# Nanobody designs against a DUF4327 family protein

The target was a DUF4327 family protein from Anthocerotibacteraceae, possibly a single domain of it.

Target sequence: MIQAVRFTLAEISNEARHFVERGRVARHQPLVMLAPFYSAAEWSGITQELICHDFCLHDPVCDLVAQEDWPND

Starting nanobody, numbered sequentially: QVQLQESGGGLVQPGGSLRLSCAASGRTDNTIASSWFRQAPGKEREFVATAFADSGATFYADSVQGRFTVSRDNAKNTVYLQMNSLKPEDTAVYYCAIGIRLSGGRRERYWGQGTQVTVSS

Folding the sequences together gives this model.
Amino acid sequence: MIQAVRFTLAEISNEARHFVERGRVARHQPLVMLAPFYSAAEWSGITQELICHDFCLHDPVCDLVAQEDWPND
Amino acid sequence: QVQLQESGGGLVQPGGSLRLSCAASGRTDNTIASSWFRQAPGKEREFVATAFADSGATFYADSVQGRFTVSRDNAKNTVYLQMNSLKPEDTAVYYCAIGIRLSGGRRERYWGQGTQVTVSS
Repeated sequence: MIQAVRFTLAEISNEARHFVERGRVARHQPLVMLAPFYSAAEWSGITQELICHDFCLHDPVCDLVAQEDWPND
Repeated sequence: QVQLQESGGGLVQPGGSLRLSCAASGRTDNTIASSWFRQAPGKEREFVATAFADSGATFYADSVQGRFTVSRDNAKNTVYLQMNSLKPEDTAVYYCAIGIRLSGGRRERYWGQGTQVTVSS
């Protein structure tokens, strides 16, 4: 049994946004670029959460972090 | 500071094999994962493989699954990429990357300088 660390989509988006702001990944790069930053348990949790929300690892980071641009901010 | 040095690149015929090495030095105590990426001329850097430090688990890009094997020697702070059944489309500069957890929980990634792999008849 694989013991995954739980992530919510919001947590993943916030982490990705911080990596983008710090210049560690670019908005156009695929989500799989995040893999080196996480342990196996964390990466398993991240990928499970992404799949549950219809993201795939080939999707660009901007698809995930674009939710930060919602109205009412 | 972390320094990464790749080696083992070269010219090889289609169907051939190469083994890349990436030696890490400096502040490597809290290594999370060791990864390989590659970049062909005029293309974006793309993910190849990751060896996770916590379990020895691995993760591969679809394009290399079954042909490439990533492994880690923790005693030497070295990650390897065994590349078999090489194809011309594997031609690229291969970069090693290491993810490290810093104090305060921050995550950083460091890149090597790259090693050229050319697959040509």

All structures were modeled, and every statement about binding is a prediction drawn from those models, not a measurement.

## Ile32Leu, Phe52Tyr and Glu108Arg

The starting nanobody was the first template. Its Ile32 (CDR1) touched target Phe37, Tyr38 and Ser39, Phe52 (CDR2) lay against target Tyr38, Ser39, Ala40 and Trp43, and Glu108 (CDR3) formed salt bridges with target Arg22 and Arg24. Once all three swaps were made, the predicted interaction was severely undermined. No reliable pose emerged. A positive charge facing two arginines could be repelled, but that swap was not isolated.

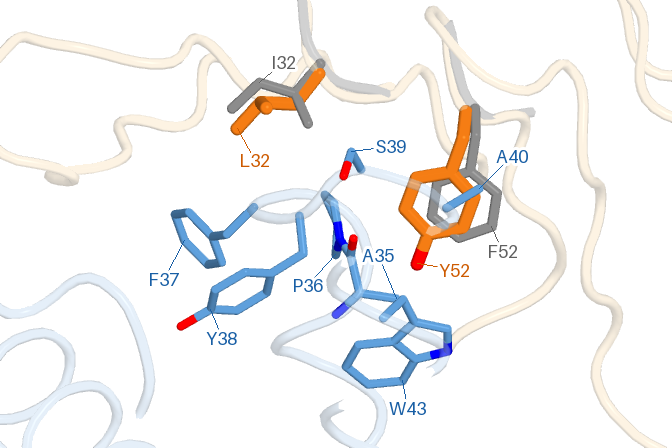
Phe52Tyr and Ile32Leu overlaid on the template's pose near target residues 35–40 and Trp43, with old side chains gray, new ones orange and the target blue. Each close-up shows one of several predicted models, with close polar atoms joined by dashes; the text follows the consensus of the predictions, so the two can differ.

## Phe59Val, Arg106Ile and Arg109Leu

Binder Phe59 (CDR2) contacted target Val32, Trp43 and Leu57. In CDR3, Arg106 sat near the like-charged target Arg22, while Arg109 rested on target Pro36 and Phe37 and hydrogen-bonded to the Arg24 backbone. Together, the swaps were expected to strengthen the complex, and this design became the template.

Val59 and Ile106 only grazed the target, and Leu109 kept the packing without the hydrogen bond. Elsewhere, binder Ile32 lost target Ser39, and binder Trp111 lost target Met33. Removing positive charge near the target's arginines may have helped, though no single swap could be credited.

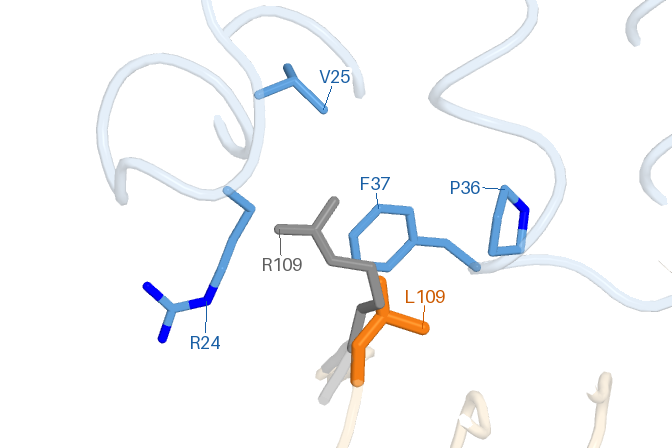
Arg109Leu with target Arg24, Val25, Pro36 and Phe37.

## Phe52Trp, Ser55Trp and Ala57Val

In CDR2, Phe52 lay against target Tyr38, Ser39, Ala40 and Trp43, Ser55 brushed target Ile2 and Ala40, and Ala57 brushed Ala40. For this variant, expected binding was weaker than the template's. Trp52 hydrogen-bonded to the target backbone at Ala35 and Tyr38, Trp55 found no lasting contact, and Val57 remained peripheral. These contacts did not explain the decline.

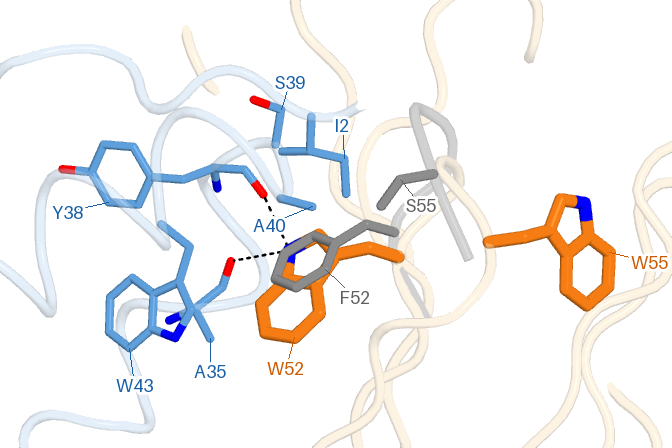
Phe52Trp and Ser55Trp with target Ile2, Ala35, Tyr38, Ser39, Ala40 and Trp43.

## Leu109Asp

Binder Leu109 rested on the rings of target Pro36 and Phe37. With aspartate there, the modeled interaction was badly undermined. No dependable pose was found, probably because a short, charged side chain is costly to bury against nonpolar rings.

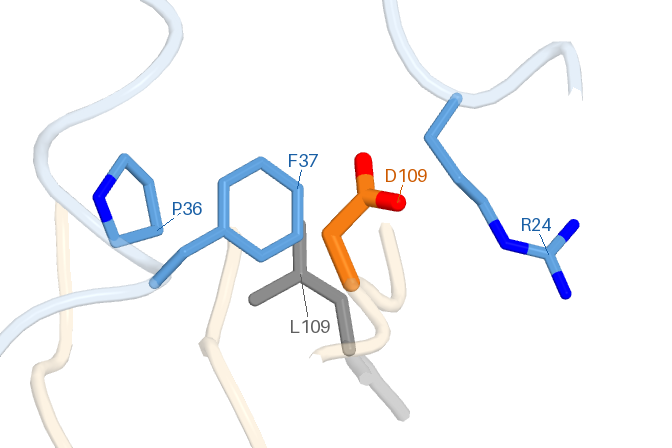
Leu109Asp with target Arg24, Pro36 and Phe37.

## Ile32Phe

The template's Ile32 touched target Phe37 and Tyr38. The swap was expected to leave the complex essentially unchanged, and the template was kept. Phe32 held both contacts and reached target Ser39, suggesting room for a ring but little benefit from one.

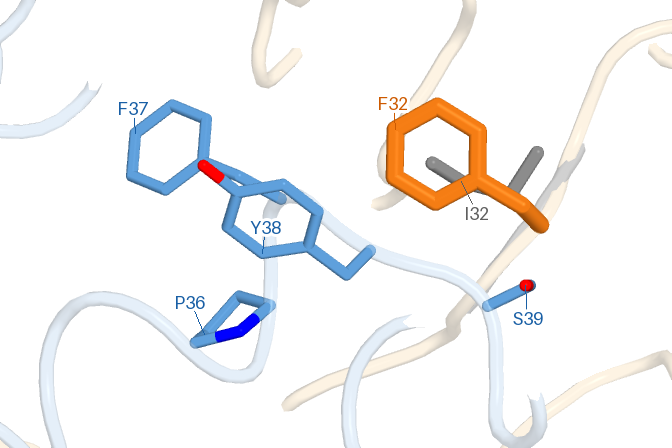
Ile32Phe with target Pro36, Phe37, Tyr38 and Ser39.

## Arg107Gly, Glu108Asp and Leu109Ile

Binder Arg107 formed salt bridges with target Glu15 and Glu42, lay against Phe19, Phe37 and Tyr38, and hydrogen-bonded to the Phe37 backbone. Beside it, Glu108 paired with target Arg22 and Arg24, and Leu109 covered target Pro36 and Phe37. For this variant, predicted binding was far weaker than the template's. The model could not place it confidently. Losing the arginine side chain was a plausible cause, although shortening 108 or moving the branch point at 109 could also have mattered.

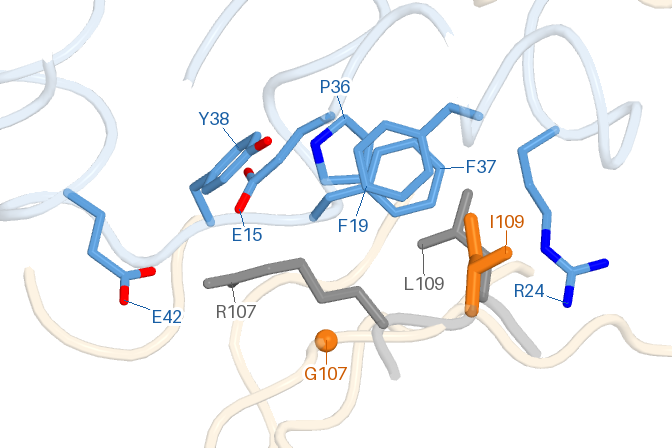
Arg107Gly and Leu109Ile with target Glu15, Phe19, Pro36, Phe37, Tyr38 and Glu42.

## Leu109Trp

Tryptophan replaced the binder leucine lying on target Pro36 and Phe37. Once this swap was made, the computed interaction deteriorated sharply. No credible pose remained. The rigid indole was probably too bulky for a site that had accommodated leucine and flexible arginine.

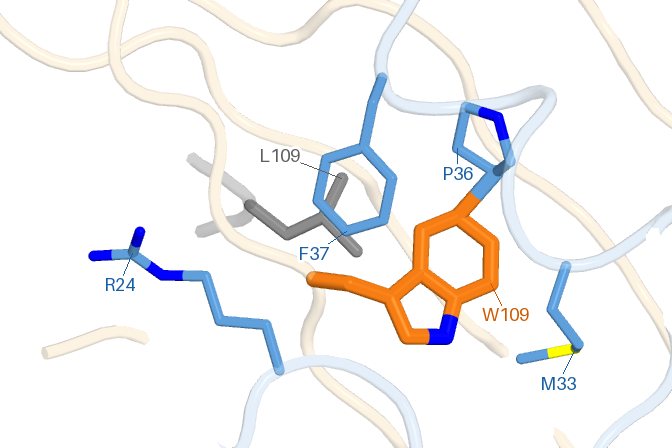
Leu109Trp with target Arg24, Met33, Pro36 and Phe37.

## Ile32Phe, Phe52Asp and Arg107Lys

Binder Ile32 touched target Phe37 and Tyr38, Phe52 spanned target Tyr38 to Trp43, and Arg107 bridged target Glu15 and Glu42. These swaps were expected to weaken the complex greatly.

The pose shifted, and binder Glu44 lost target His28. Phe32 kept both contacts, but Asp52 lost target Tyr38 and Trp43. Lys107 retained the Glu42 salt bridge and backbone hydrogen bond, while losing Glu15 and the aromatic packing. Since Ile32Phe alone was neutral, the other two swaps were the likelier causes.

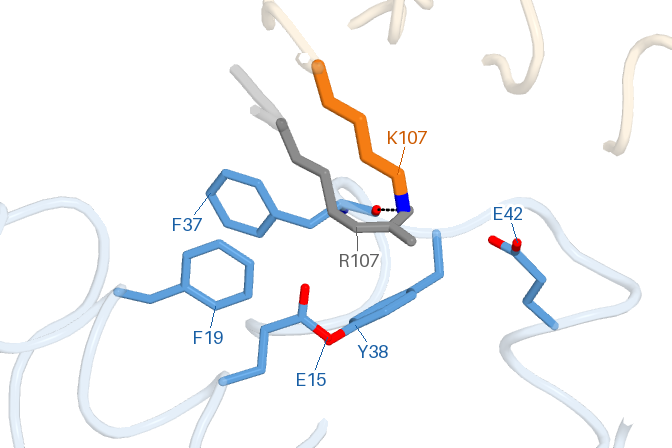
Arg107Lys with target Glu15, Phe19, Phe37, Tyr38 and Glu42.

## Gly99Lys

Binder Gly99, in CDR3, lightly touched target Pro36. For the lysine variant, expected binding fell far below the template's. No trustworthy pose resulted. There may have been no room for a long, charged side chain, or the loop may have needed glycine's flexibility.

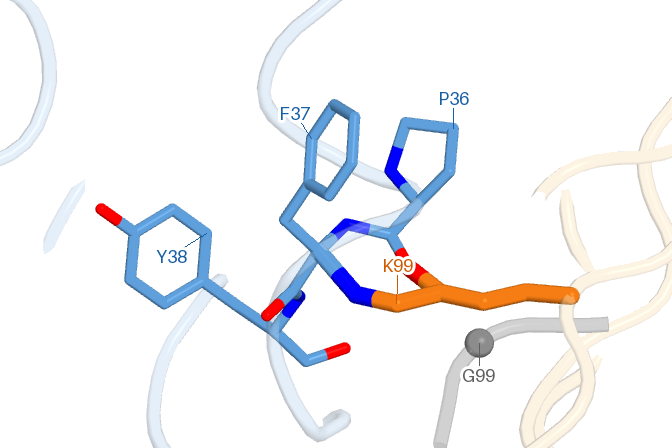
Gly99Lys with target Pro36, Phe37 and Tyr38.

## Ile32Leu

Leucine alone replaced binder Ile32, which touched target Phe37 and Tyr38. With this swap, the predicted interaction was strengthened, and the design became the template. Leu32 contacted target Tyr38 and Ser39. Its shape may have fitted better, but reaching Ser39 was not a sufficient explanation, since Phe32 also did so. In hindsight, the first design's decline more likely arose from Phe52Tyr or Glu108Arg.

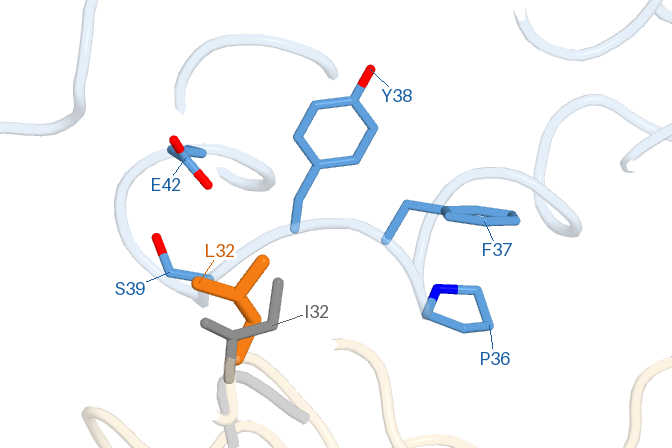
Ile32Leu with target Pro36, Phe37, Tyr38, Ser39 and Glu42.

## Leu109Ala

Binder Leu109 still covered target Pro36 and Phe37. Trimming it to alanine was expected to weaken the complex substantially. Ala109 reached only Phe37, and binder Phe47 also lost its contact with target Pro36. A methyl group was apparently too small to fill the site.

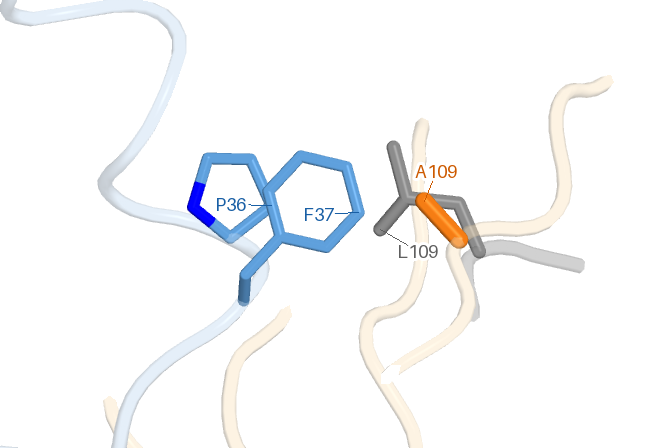
Leu109Ala with target Pro36 and Phe37.

## Leu32Ile, Arg107Ser and Leu109Asn

Binder Leu32 touched target Tyr38 and Ser39, Arg107 linked the target's two glutamates and three aromatic rings, and Leu109 covered target Pro36 and Phe37. For this variant, predicted binding was much weaker than the template's.

Ile32 kept only Tyr38, Ser107 only the hydrogen bond to the Phe37 backbone, and Asn109 only Phe37. Binder Glu108 also lost its salt bridge to target Arg22. Charge pairing and packing both eroded, and the swaps' shares could not be separated.

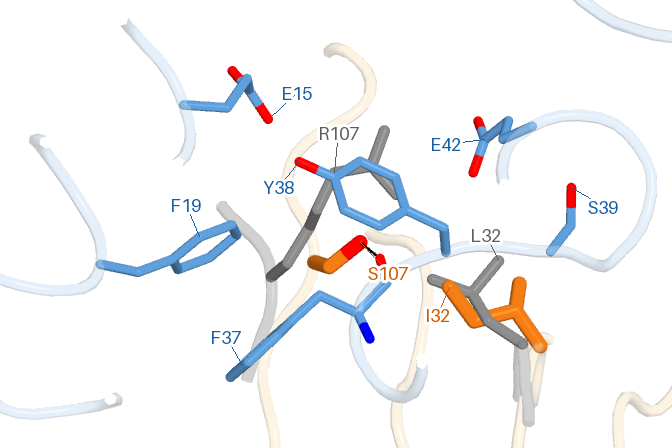
Arg107Ser and Leu32Ile with target Glu15, Phe19, Phe37, Tyr38, Ser39 and Glu42.

## Phe52Met, Gly99Leu and Arg101Lys

Binder Phe52 contacted target Ala35, Tyr38, Ser39, Ala40 and Trp43, Gly99 grazed target Pro36, and Arg101 (CDR3) paired with target Glu42. Once the swaps were made, the modeled interaction was heavily undermined. No convincing pose appeared. Crowding at 99 would fit the Gly99Lys result, but losing the ring at 52 or the guanidinium at 101 might have contributed.

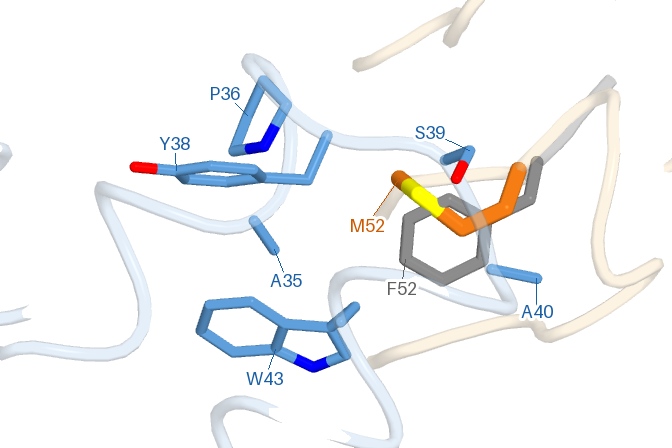
Phe52Met overlaid on the template's pose, with target Ala35, Tyr38, Ser39, Ala40 and Trp43.

## Ala33Leu, Ile106Leu and Arg107Tyr

Binder Ala33 (CDR1) sat against target Pro36, Ile106 skimmed target Arg22, and Arg107 bridged target Glu15 and Glu42. The combination was expected to weaken the complex severely. Its placement was unresolved. Tyrosine cannot form those salt bridges, and Leu33 may have crowded the proline, but neither was tested alone.

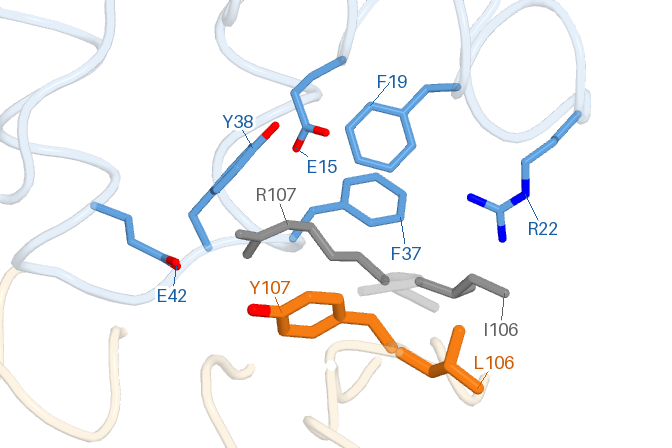
Arg107Tyr and Ile106Leu overlaid on the template's pose, with target Glu15, Phe19, Arg22, Phe37, Tyr38 and Glu42.

## Ile106Tyr

Binder Ile106 made only marginal contact with target Arg22. For the tyrosine variant, expected binding was on par with the template, which was retained. Tyr106 had no persistent target contact, while binder Asp54 gained one with target Ile2. Position 106 probably lay too far out for added bulk to matter.

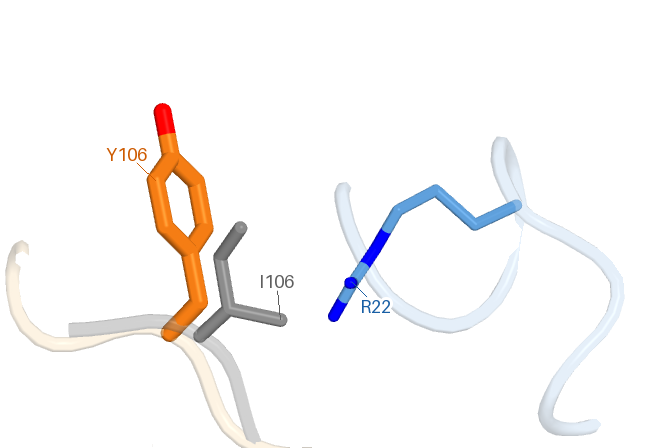
Ile106Tyr with target Arg22.

## Asp54Thr

Binder Asp54, in CDR2, touched target Ser39 and Ala40 and hydrogen-bonded to the backbone of Ala40 and Ala41. With threonine there, the predicted interaction was undermined. Thr54 merely brushed Ala40. The carboxylate had probably capped exposed backbone NH groups at the start of a target helix, a role threonine did not take over.

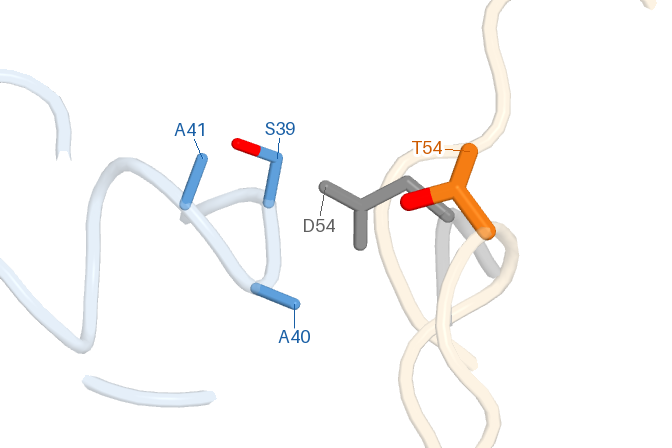
Asp54Thr with target Ser39, Ala40 and Ala41.

## The final design and the target's preferences

The best design carried Ile32Leu, Phe59Val, Arg106Ile and Arg109Leu. Its predicted binding was far stronger than the starting nanobody's, with moderate confidence in the modeled interface.

Final sequence: QVQLQESGGGLVQPGGSLRLSCAASGRTDNTLASSWFRQAPGKEREFVATAFADSGATVYADSVQGRFTVSRDNAKNTVYLQMNSLKPEDTAVYYCAIGIRLSGGIRELYWGQGTQVTVSS

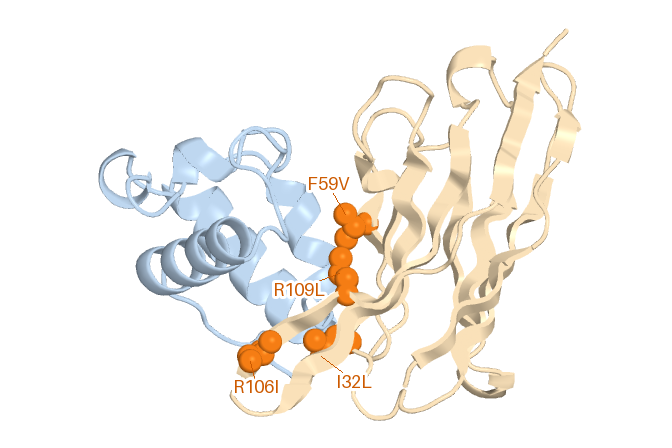
The final complex, with the target pale blue, the binder pale orange and changed side chains as orange spheres.

The predictions favored close nonpolar packing around target Pro36 and Phe37. Binder position 109 did best with leucine and fared poorly with alanine, tryptophan or aspartate. Small binder residues at 33, 35 and 99 flanked the proline, with framework Phe37 and Phe47 adding cover. Along target Tyr38 to Trp43, the models favored binder Leu32, Phe52 and a backbone-binding Asp54.

They also favored complementary charges: binder Arg107 between target Glu15 and Glu42, Arg101 beside Glu42, and Glu108 facing target Arg22 and Arg24. Every design that altered these three residues or Phe52 declined, although always with several swaps at once. Binder position 106 tolerated either uncharged residue compared directly. Overall, the predictions argued against enlarging Gly99, giving up the salt bridges, or placing positive charge near the target's arginines.